The target is a transcriptional regulator of the HxlR family from Bacteroidota.

Target sequence: MHIKRPEKTSPECIPNLLALRDSLELLGGKWKLLIVLHISCRPKELQHFKKLEKEITGISAKMLAKELKTLEENKIVTRTIQNTRPVTVTYALTAYGESLIPIARDLQQWGLNHRKIIKEK

Starting minibinder sequence: SKERQADALVTTADAYSQEAIRNQKILDNMPPGADEALRARLERRIKELEKKYSKTHDLIFEVAQ

A model of the two together, with the target as the first chain:
């Protein structure tokens, strides 16, 4: 079967702005993608709450709890009660949450380039 | 403030976890059959600390609302 989608023009550019708005509404603010990327960079480590709070510079406990709840409600992060000795509560990315890793990395890379441009005046 | 309450709850939950870790290390290093009364007391305390940890952890999220 051969069905070719038209492209070249952007007749969908304006309608797709609403999808971008949805993404920004969920992922906006400074912490959610930082949390995602942080967890992704440390895949062998158990991510309990105090560890995340200490390692993500500048986040408060209140903000971390709020962001983790939002990420969990949107199926990006899962909370697990680990059967360790002693028992701990840890946070990990879901398979769906892993889809955000390349997005966070691209935004990180854009930020590095932007920093270089601004410093050059 | 709720930020101070959340900070205090994180500190409290961590303290429970650290005490449970210390008690578990004592248990792991005890020779078999030595001081069974101490072993039972430490096991009971660890269970108490785990319940306190879980409750305190949940309170962080309630305060953050």
């Amino acid at each position: 079967m051969h069905i070719k989608r038209p492209e070249k023009t952007s007749p969908e550019c304006i309608p797709n702005l609403l999808a971008l708005r949805d993404s920004l509404e969920l992922l906006g603010g400074k912490w959610k993608l930082l949390i995602v990327l942080h967890i992704s960079c440390r895949p062998k480590e158990l991510q309990h709450f105090k560890k995340l709070e200490k390692e993500i510079t500048g986040i408060s406990a209140k903000m971390l709890a709020k962001e983790l709840k939002t990420l969990e409600e949107n199926k990006i992060v899962t909370r697990t009660i680990q059967n360790t000795r002693p028992v701990t509560v840890t946070y990990a990315l879901t398979a769906y949450g892993e889809s955000l890793i390349p997005i966070a990395r691209d935004l990180q890379q854009w930020g590095l380039n932007h920093r270089k441009i601004i410093k050059e005046k | 403030s709720k930020e101070r309450q959340a900070d205090a709850l994180v500190t409290t939950a961590d303290a429970y976890s650290q005490e449970a870790i210390r008690n578990q290390k004592i248990l792991d290093n005890m020779p078999p059959g030595a001081d069974e009364a101490l072993r039972a007391r430490l096991e009971r305390r660890i269970k108490e600390l785990e319940k306190k940890y879980s409750k305190t952890h949940d309170l962080i999220f309630e305060v953050a609302q």

All structures and outcomes described here are computed predictions, not measurements.

## Step 1: F61Y

F61Y, placed in the starting design as the first baseline, shifts predicted binding very unfavorably. F61, on the binder's second helix, nestles among target residues F49, A65, L68, K69 and Y91. With tyrosine, the binder can no longer be placed reliably on the target. A plausible reason is that this largely nonpolar pocket fits a phenyl ring closely and cannot accommodate an added hydroxyl. F61 stays.

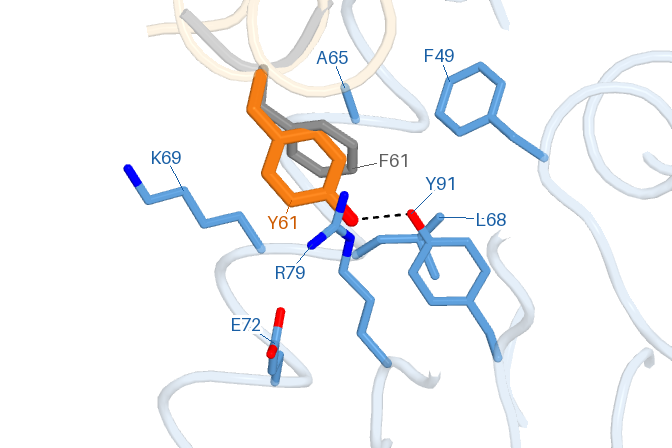
F61Y is shown with the old side chain in gray, the new one in orange, and target residues including F49, L68 and Y91 in blue. Each close-up shows one of several predicted models, with close polar atoms joined by dashes; a bond that most other predictions lack is treated as absent in the text.

## Step 2: H57N

H57N renders the binder far less potent in predicted binding. H57, one helical turn from F61, lies against target F49, V89 and Y91 and forms a hydrogen bond with Y91. The variant yields no dependable model of the complex. Asparagine can also form hydrogen bonds, but it probably lacks the reach and packing surface of the imidazole ring. The baseline is unchanged.

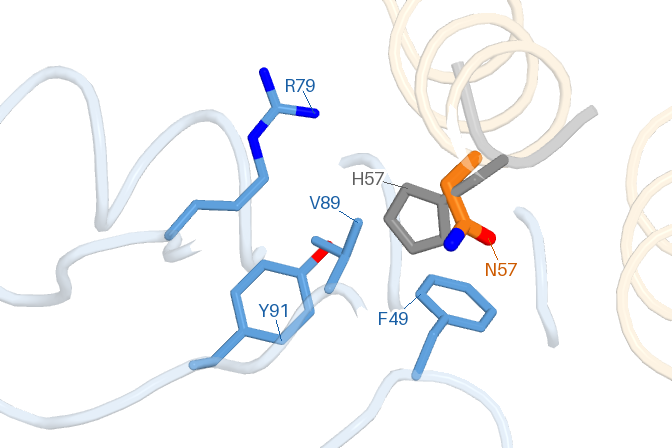
H57N is shown beside target F49, R79, V89 and Y91.

## Step 3: V63T

When V63T is introduced, the predicted complex is far weaker. V63, near the end of the binder's second helix, has no consistent contact with the target, yet the threonine variant has no well-defined binding position. The contacts do not explain this result, although a more polar side chain might disturb the binder's own packing. Valine is retained.

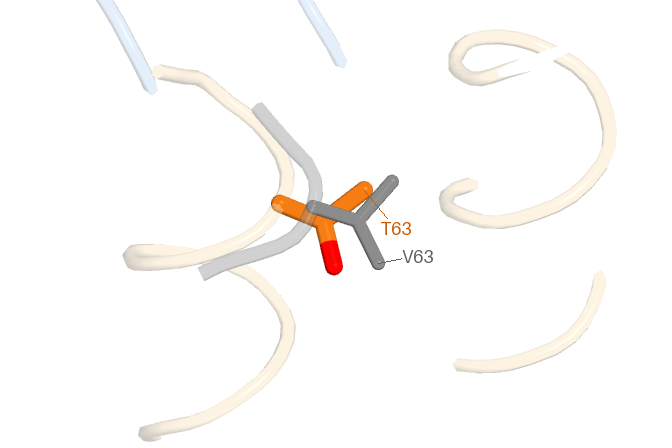
V63T is shown with no target residue near enough to be drawn.

## Step 4: F61L

F61L shifts predicted binding sharply for the worse. The binder gives up the aromatic ring that rests among target F49, A65, L68, K69 and Y91, and no reliable arrangement of the complex emerges. Leucine is nonpolar, but smaller and branched. Taken with F61Y, this suggests that the pocket requires the size and shape of phenylalanine as well as its hydrophobicity. The edit is dropped.

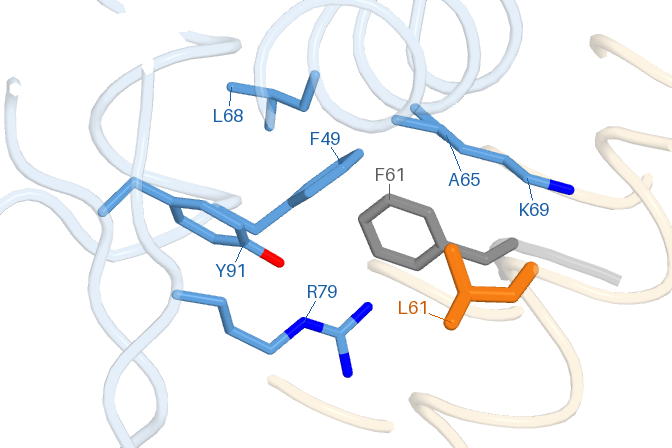
F61L is laid onto the earlier design's pose, among target residues including F49, A65, L68 and Y91.

## Step 5: E50D

E50D leaves the binder's predicted potency about the same. E50, on the binder's second helix, rests against target loop residues P86 and V87 and forms a hydrogen bond to the V87 backbone. The shorter aspartate loses P86 but preserves both the bond and the packing at V87, which suggests that either carboxylate can serve here. The baseline keeps E50.

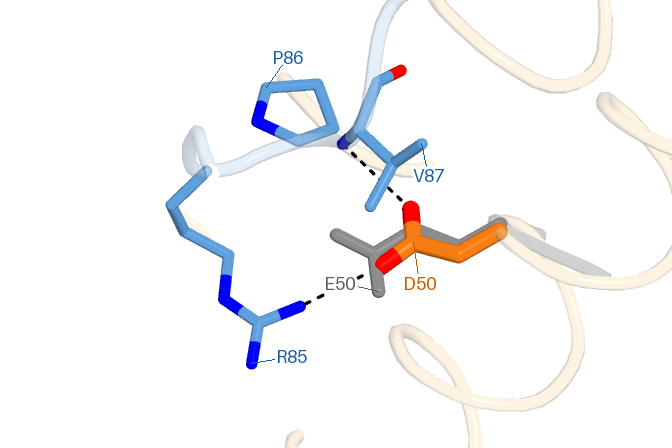
E50D is shown next to target R85, P86 and V87.

## Step 6: T11D

When T11D is introduced, the modelled complex is tighter. T11, on the binder's first helix, makes no sustained contact with the target, whereas aspartate just reaches target K50. That lysine already forms a salt bridge with binder D14. Since opposite charges attract without close packing, the gain may come from added negative charge near K50. T11D is carried into the baseline.

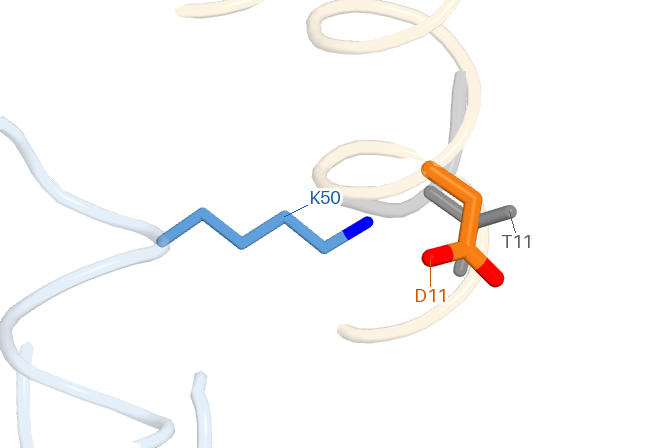
T11D is shown with target K50.

## Step 7: Q65Y

Q65Y, placed in the new baseline, shifts predicted binding unfavorably. In this baseline the binder's terminal Q65 only grazes target K69, while tyrosine lies against both K66 and K69. The contacts offer no clear reason for the loss, but they show that touching more of the target need not improve a design. Q65 remains.

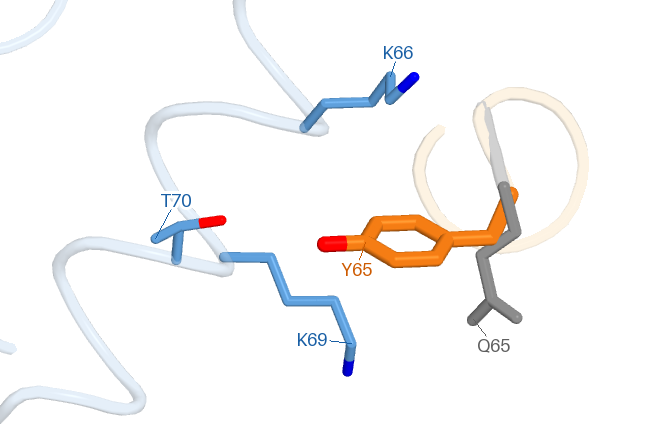
Q65Y is shown near target K66, K69 and T70.

## Step 8: H57T

H57T is predicted to render the binder much less potent. It removes the ring that contacts target F49, V89 and Y91 and hydrogen-bonds to Y91, and the binder's placement becomes uncertain. Threonine, like asparagine, is polar but smaller than histidine. Both results suggest that polarity is insufficient without a side chain that fills the site. H57 is kept.

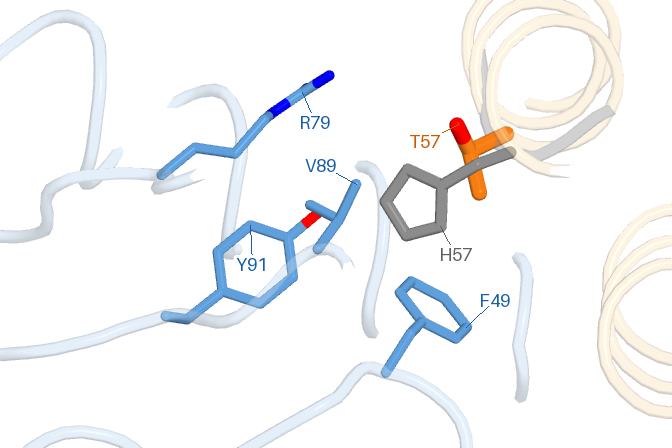
H57T is laid onto the earlier design's pose, beside target F49, R79, V89 and Y91.

## Step 9: S17H

With S17H, the predicted complex is far tighter. S17, on the binder's first helix, only brushes target P86 and T88. Histidine settles against T88 and forms hydrogen bonds to that residue and to the backbone of target V87. Its longer side chain appears to span a gap that serine cannot, reaching polar groups where the target's loop joins a strand. S17H joins T11D in the baseline.

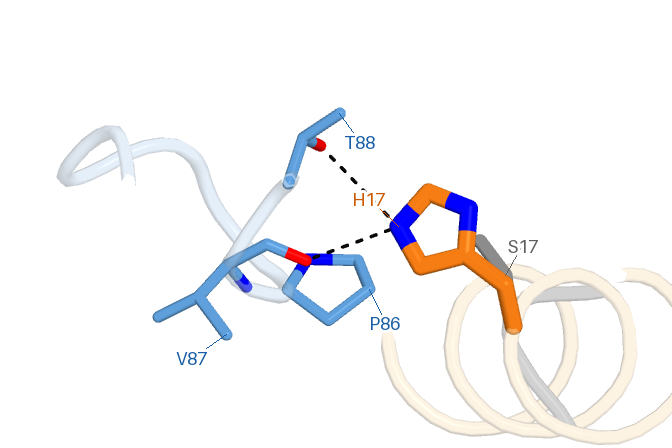
S17H is shown alongside target P86, V87 and T88.

## Step 10: A6E

A6E produces a large unfavorable shift in computed binding. A6, early in the binder's first helix, sits against target A61 and K62, and glutamate retains only K62. Binder K2 also loses K62, and binder A64 moves from K62 to target A65. An acid beside a lysine might seem attractive, but the rearrangement suggests too little room for it. Alanine stays.

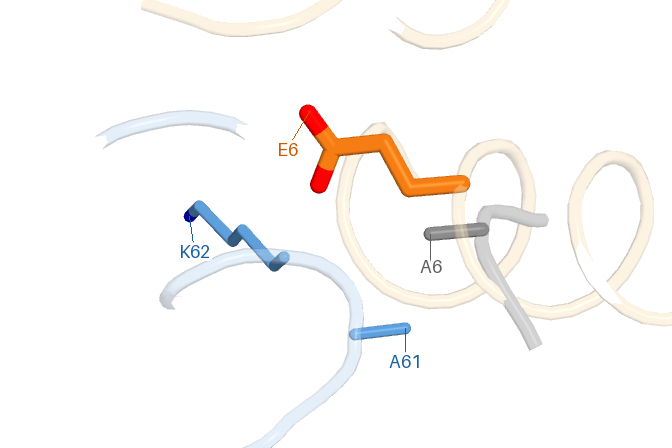
A6E is shown with target A61 and K62.

## Step 11: A64Q

A64Q renders the binder far less potent in the prediction. A64, at the end of the binder's second helix, touches target K62, whereas glutamine meets A65 and K66 instead. Binder F61 loses contact with target L68, and binder Q65 with target K69, although binder V10 gains target A61. The longer side chain may displace the helix end and loosen F61 in its pocket. The edit is not retained.

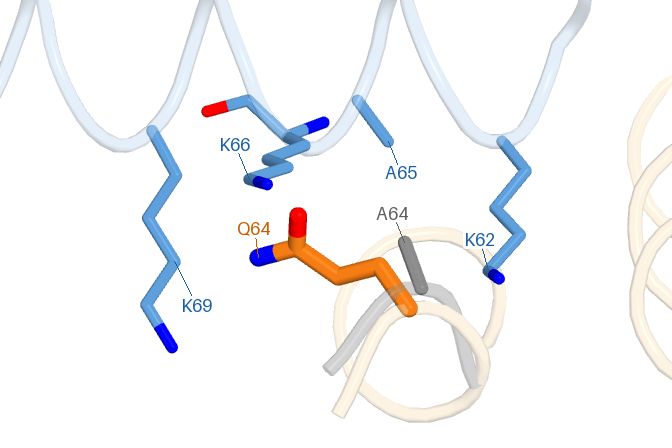
A64Q is shown beside target K62, A65, K66 and K69.

## Step 12: E50F

When E50F is introduced, the modelled complex is much weaker. Binder E50 contacts target P86 and V87 and bonds to the V87 backbone. Phenylalanine lies against I81 and V87 but cannot supply that hydrogen bond, and binder H17 loses its own bond to the same backbone. Given that aspartate is tolerated, the polar attachment seems more valuable here than nonpolar bulk. E50 remains.

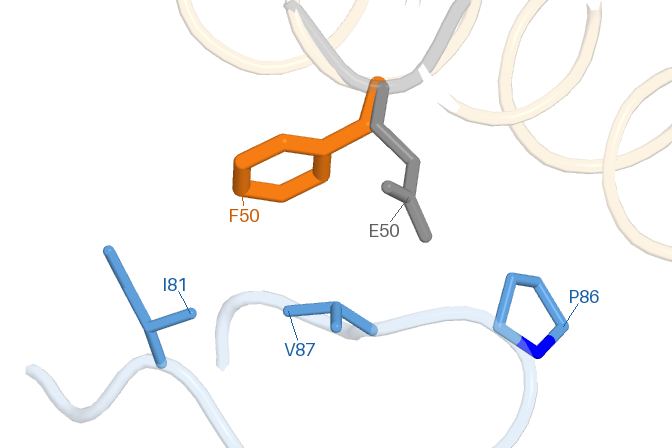
E50F is shown near target I81, P86 and V87.

## Step 13: Y53R

Y53R, placed in the baseline, shifts predicted binding very unfavorably. Y53, on the binder's second helix, lies along target strand residues T88 and V89 and hydrogen-bonds to the V89 backbone. No trustworthy binding geometry is obtained with arginine. Although long and able to donate hydrogen bonds, this flexible, charged residue probably cannot reproduce the fit of a rigid ring tipped with a hydroxyl. The baseline stands.

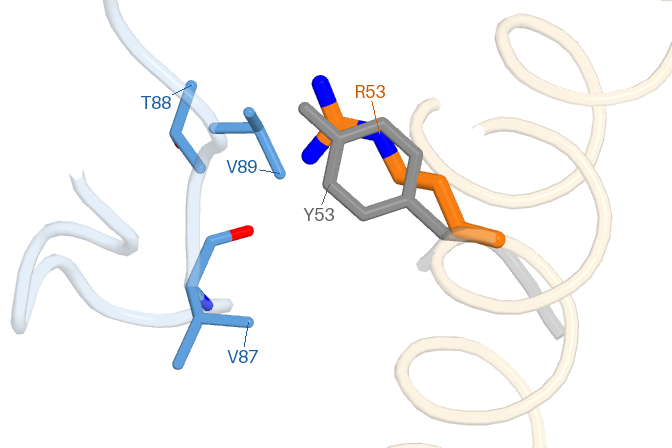
Y53R is laid onto the earlier design's pose, next to target V87, T88 and V89.

## Step 14: Y53V

Y53V greatly lowers the binder's predicted potency. Valine keeps neither the tyrosine's packing against target T88 and V89 nor its backbone hydrogen bond. Binder H17 also loses its bonds to target V87 and T88 and its packing against T88. Tyrosine may therefore both grip the strand and hold it within reach of the binder's first helix. Y53 is kept.

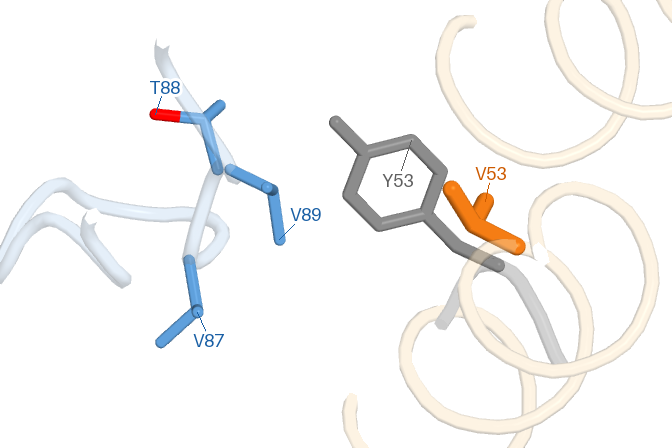
Y53V is shown with target V87, T88 and V89.

## Step 15: I21E

With I21E, the predicted complex is about as tight as before. I21, on the binder's first helix, leans on target P86, and glutamate does the same. Binder H17 trades packing against target T88 for P86, while binder Q65 loses target K69. The methylene groups of glutamate may be enough to cover the proline, making this position comparatively tolerant. The baseline retains I21.

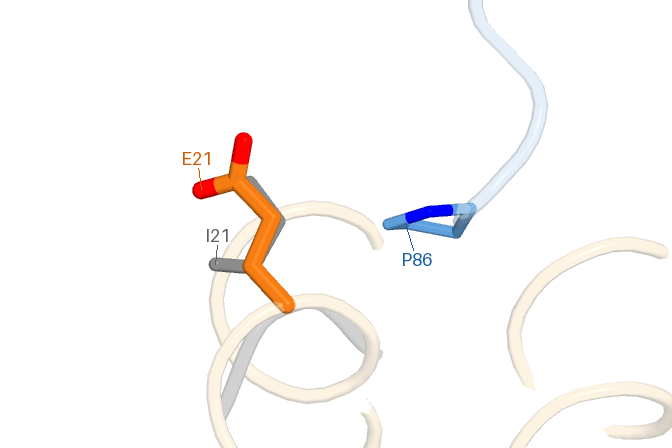
I21E is shown beside target P86.

## Step 16: A64W

A64W shifts modelled binding strongly for the worse. Tryptophan keeps the alanine's contact with target K62 and adds target A65. Elsewhere, however, binder K2, A6 and F61 lose target K62, A61 and L68, respectively. Glutamine and tryptophan differ in chemistry, yet both separate F61 from L68, which points to size as the likely constraint at binder position 64. A64 stays.

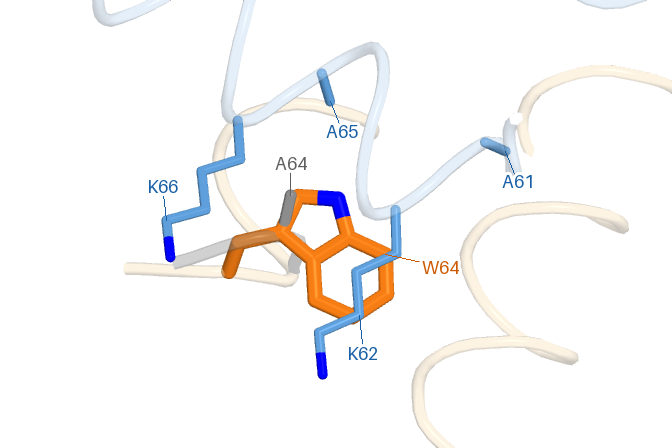
A64W is shown among target A61, K62, A65 and K66.

## Step 17: S54L

S54L renders the binder more potent in predicted binding. S54, on the binder's second helix, has only a glancing contact with target R79. Leucine instead rests against target I81 and V87. These nonpolar side chains suit an aliphatic partner, and burying their surface is a likely source of the gain. S54L enters the baseline with T11D and S17H.

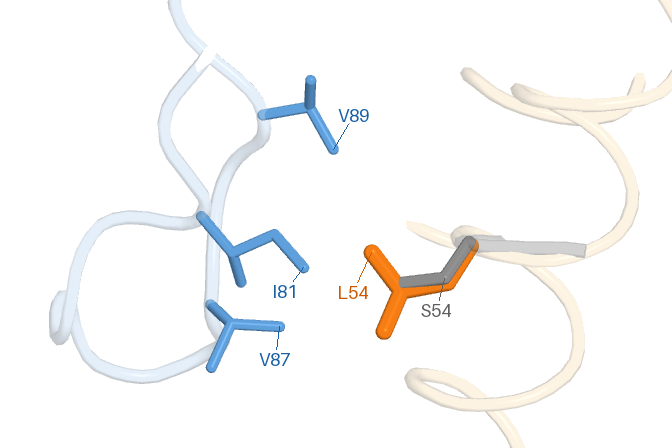
S54L is shown next to target I81, V87 and V89.

## Step 18: V10F

When V10F is introduced, the computed complex is far weaker. V10, on the binder's first helix, sits against target F49 and K50. Phenylalanine keeps both and reaches target A61, but binder A6 loses A61, and binder D11 loses the salt bridge it makes with K50 in this baseline. Binder D7 also moves away from the like-charged target E53, a relief that evidently does not compensate. The larger ring probably pushes the helix out of position. V10 is retained.

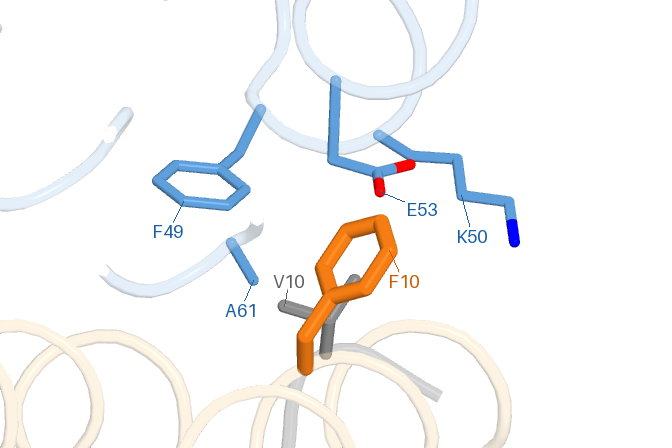
V10F is shown with target F49, K50, E53 and A61.

## The resulting design and the target's preferences

The best design in the series carries T11D+S17H+S54L and is predicted to bind far better than the starting design, with a confidently modelled interface.

Final sequence: SKERQADALVDTADAYHQEAIRNQKILDNMPPGADEALRARLERRIKELEKKYLKTHDLIFEVAQ

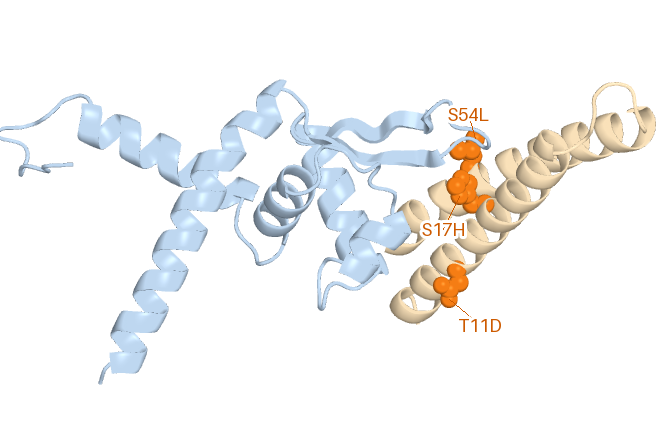
The whole final complex is shown with the target in pale blue, the binder in pale orange, and the side chains of T11D+S17H+S54L as orange spheres.

The predictions favor an interface built on the ring-bearing residues of the binder's second helix. F61 fills the pocket lined by target F49, A65, L68 and Y91, H57 combines packing with a hydrogen bond to target Y91, and Y53 lies along the target strand and bonds to the V89 backbone. Every replacement tried at these positions fares far worse.

Around the target's loop and adjoining strands, the predictions favor histidine at binder position 17 and a carboxylate at 50, both bonding to the backbone of target V87, with leucine at 54 covering target I81 and V87. Binder position 21 accepts isoleucine or glutamate. Near target K50, the preferred design carries aspartate at 11, which forms a salt bridge alongside that of binder D14.

The predictions disfavor added bulk where the binder approaches the target's helices: binder positions 6 and 64 do best as alanine, 10 as valine and 65 as glutamine. They also favor keeping binder V63, although it has no lasting target contact. In these models, a larger side chain helps where it reaches a chemically suitable surface while leaving the neighboring hydrogen bonds and packing intact.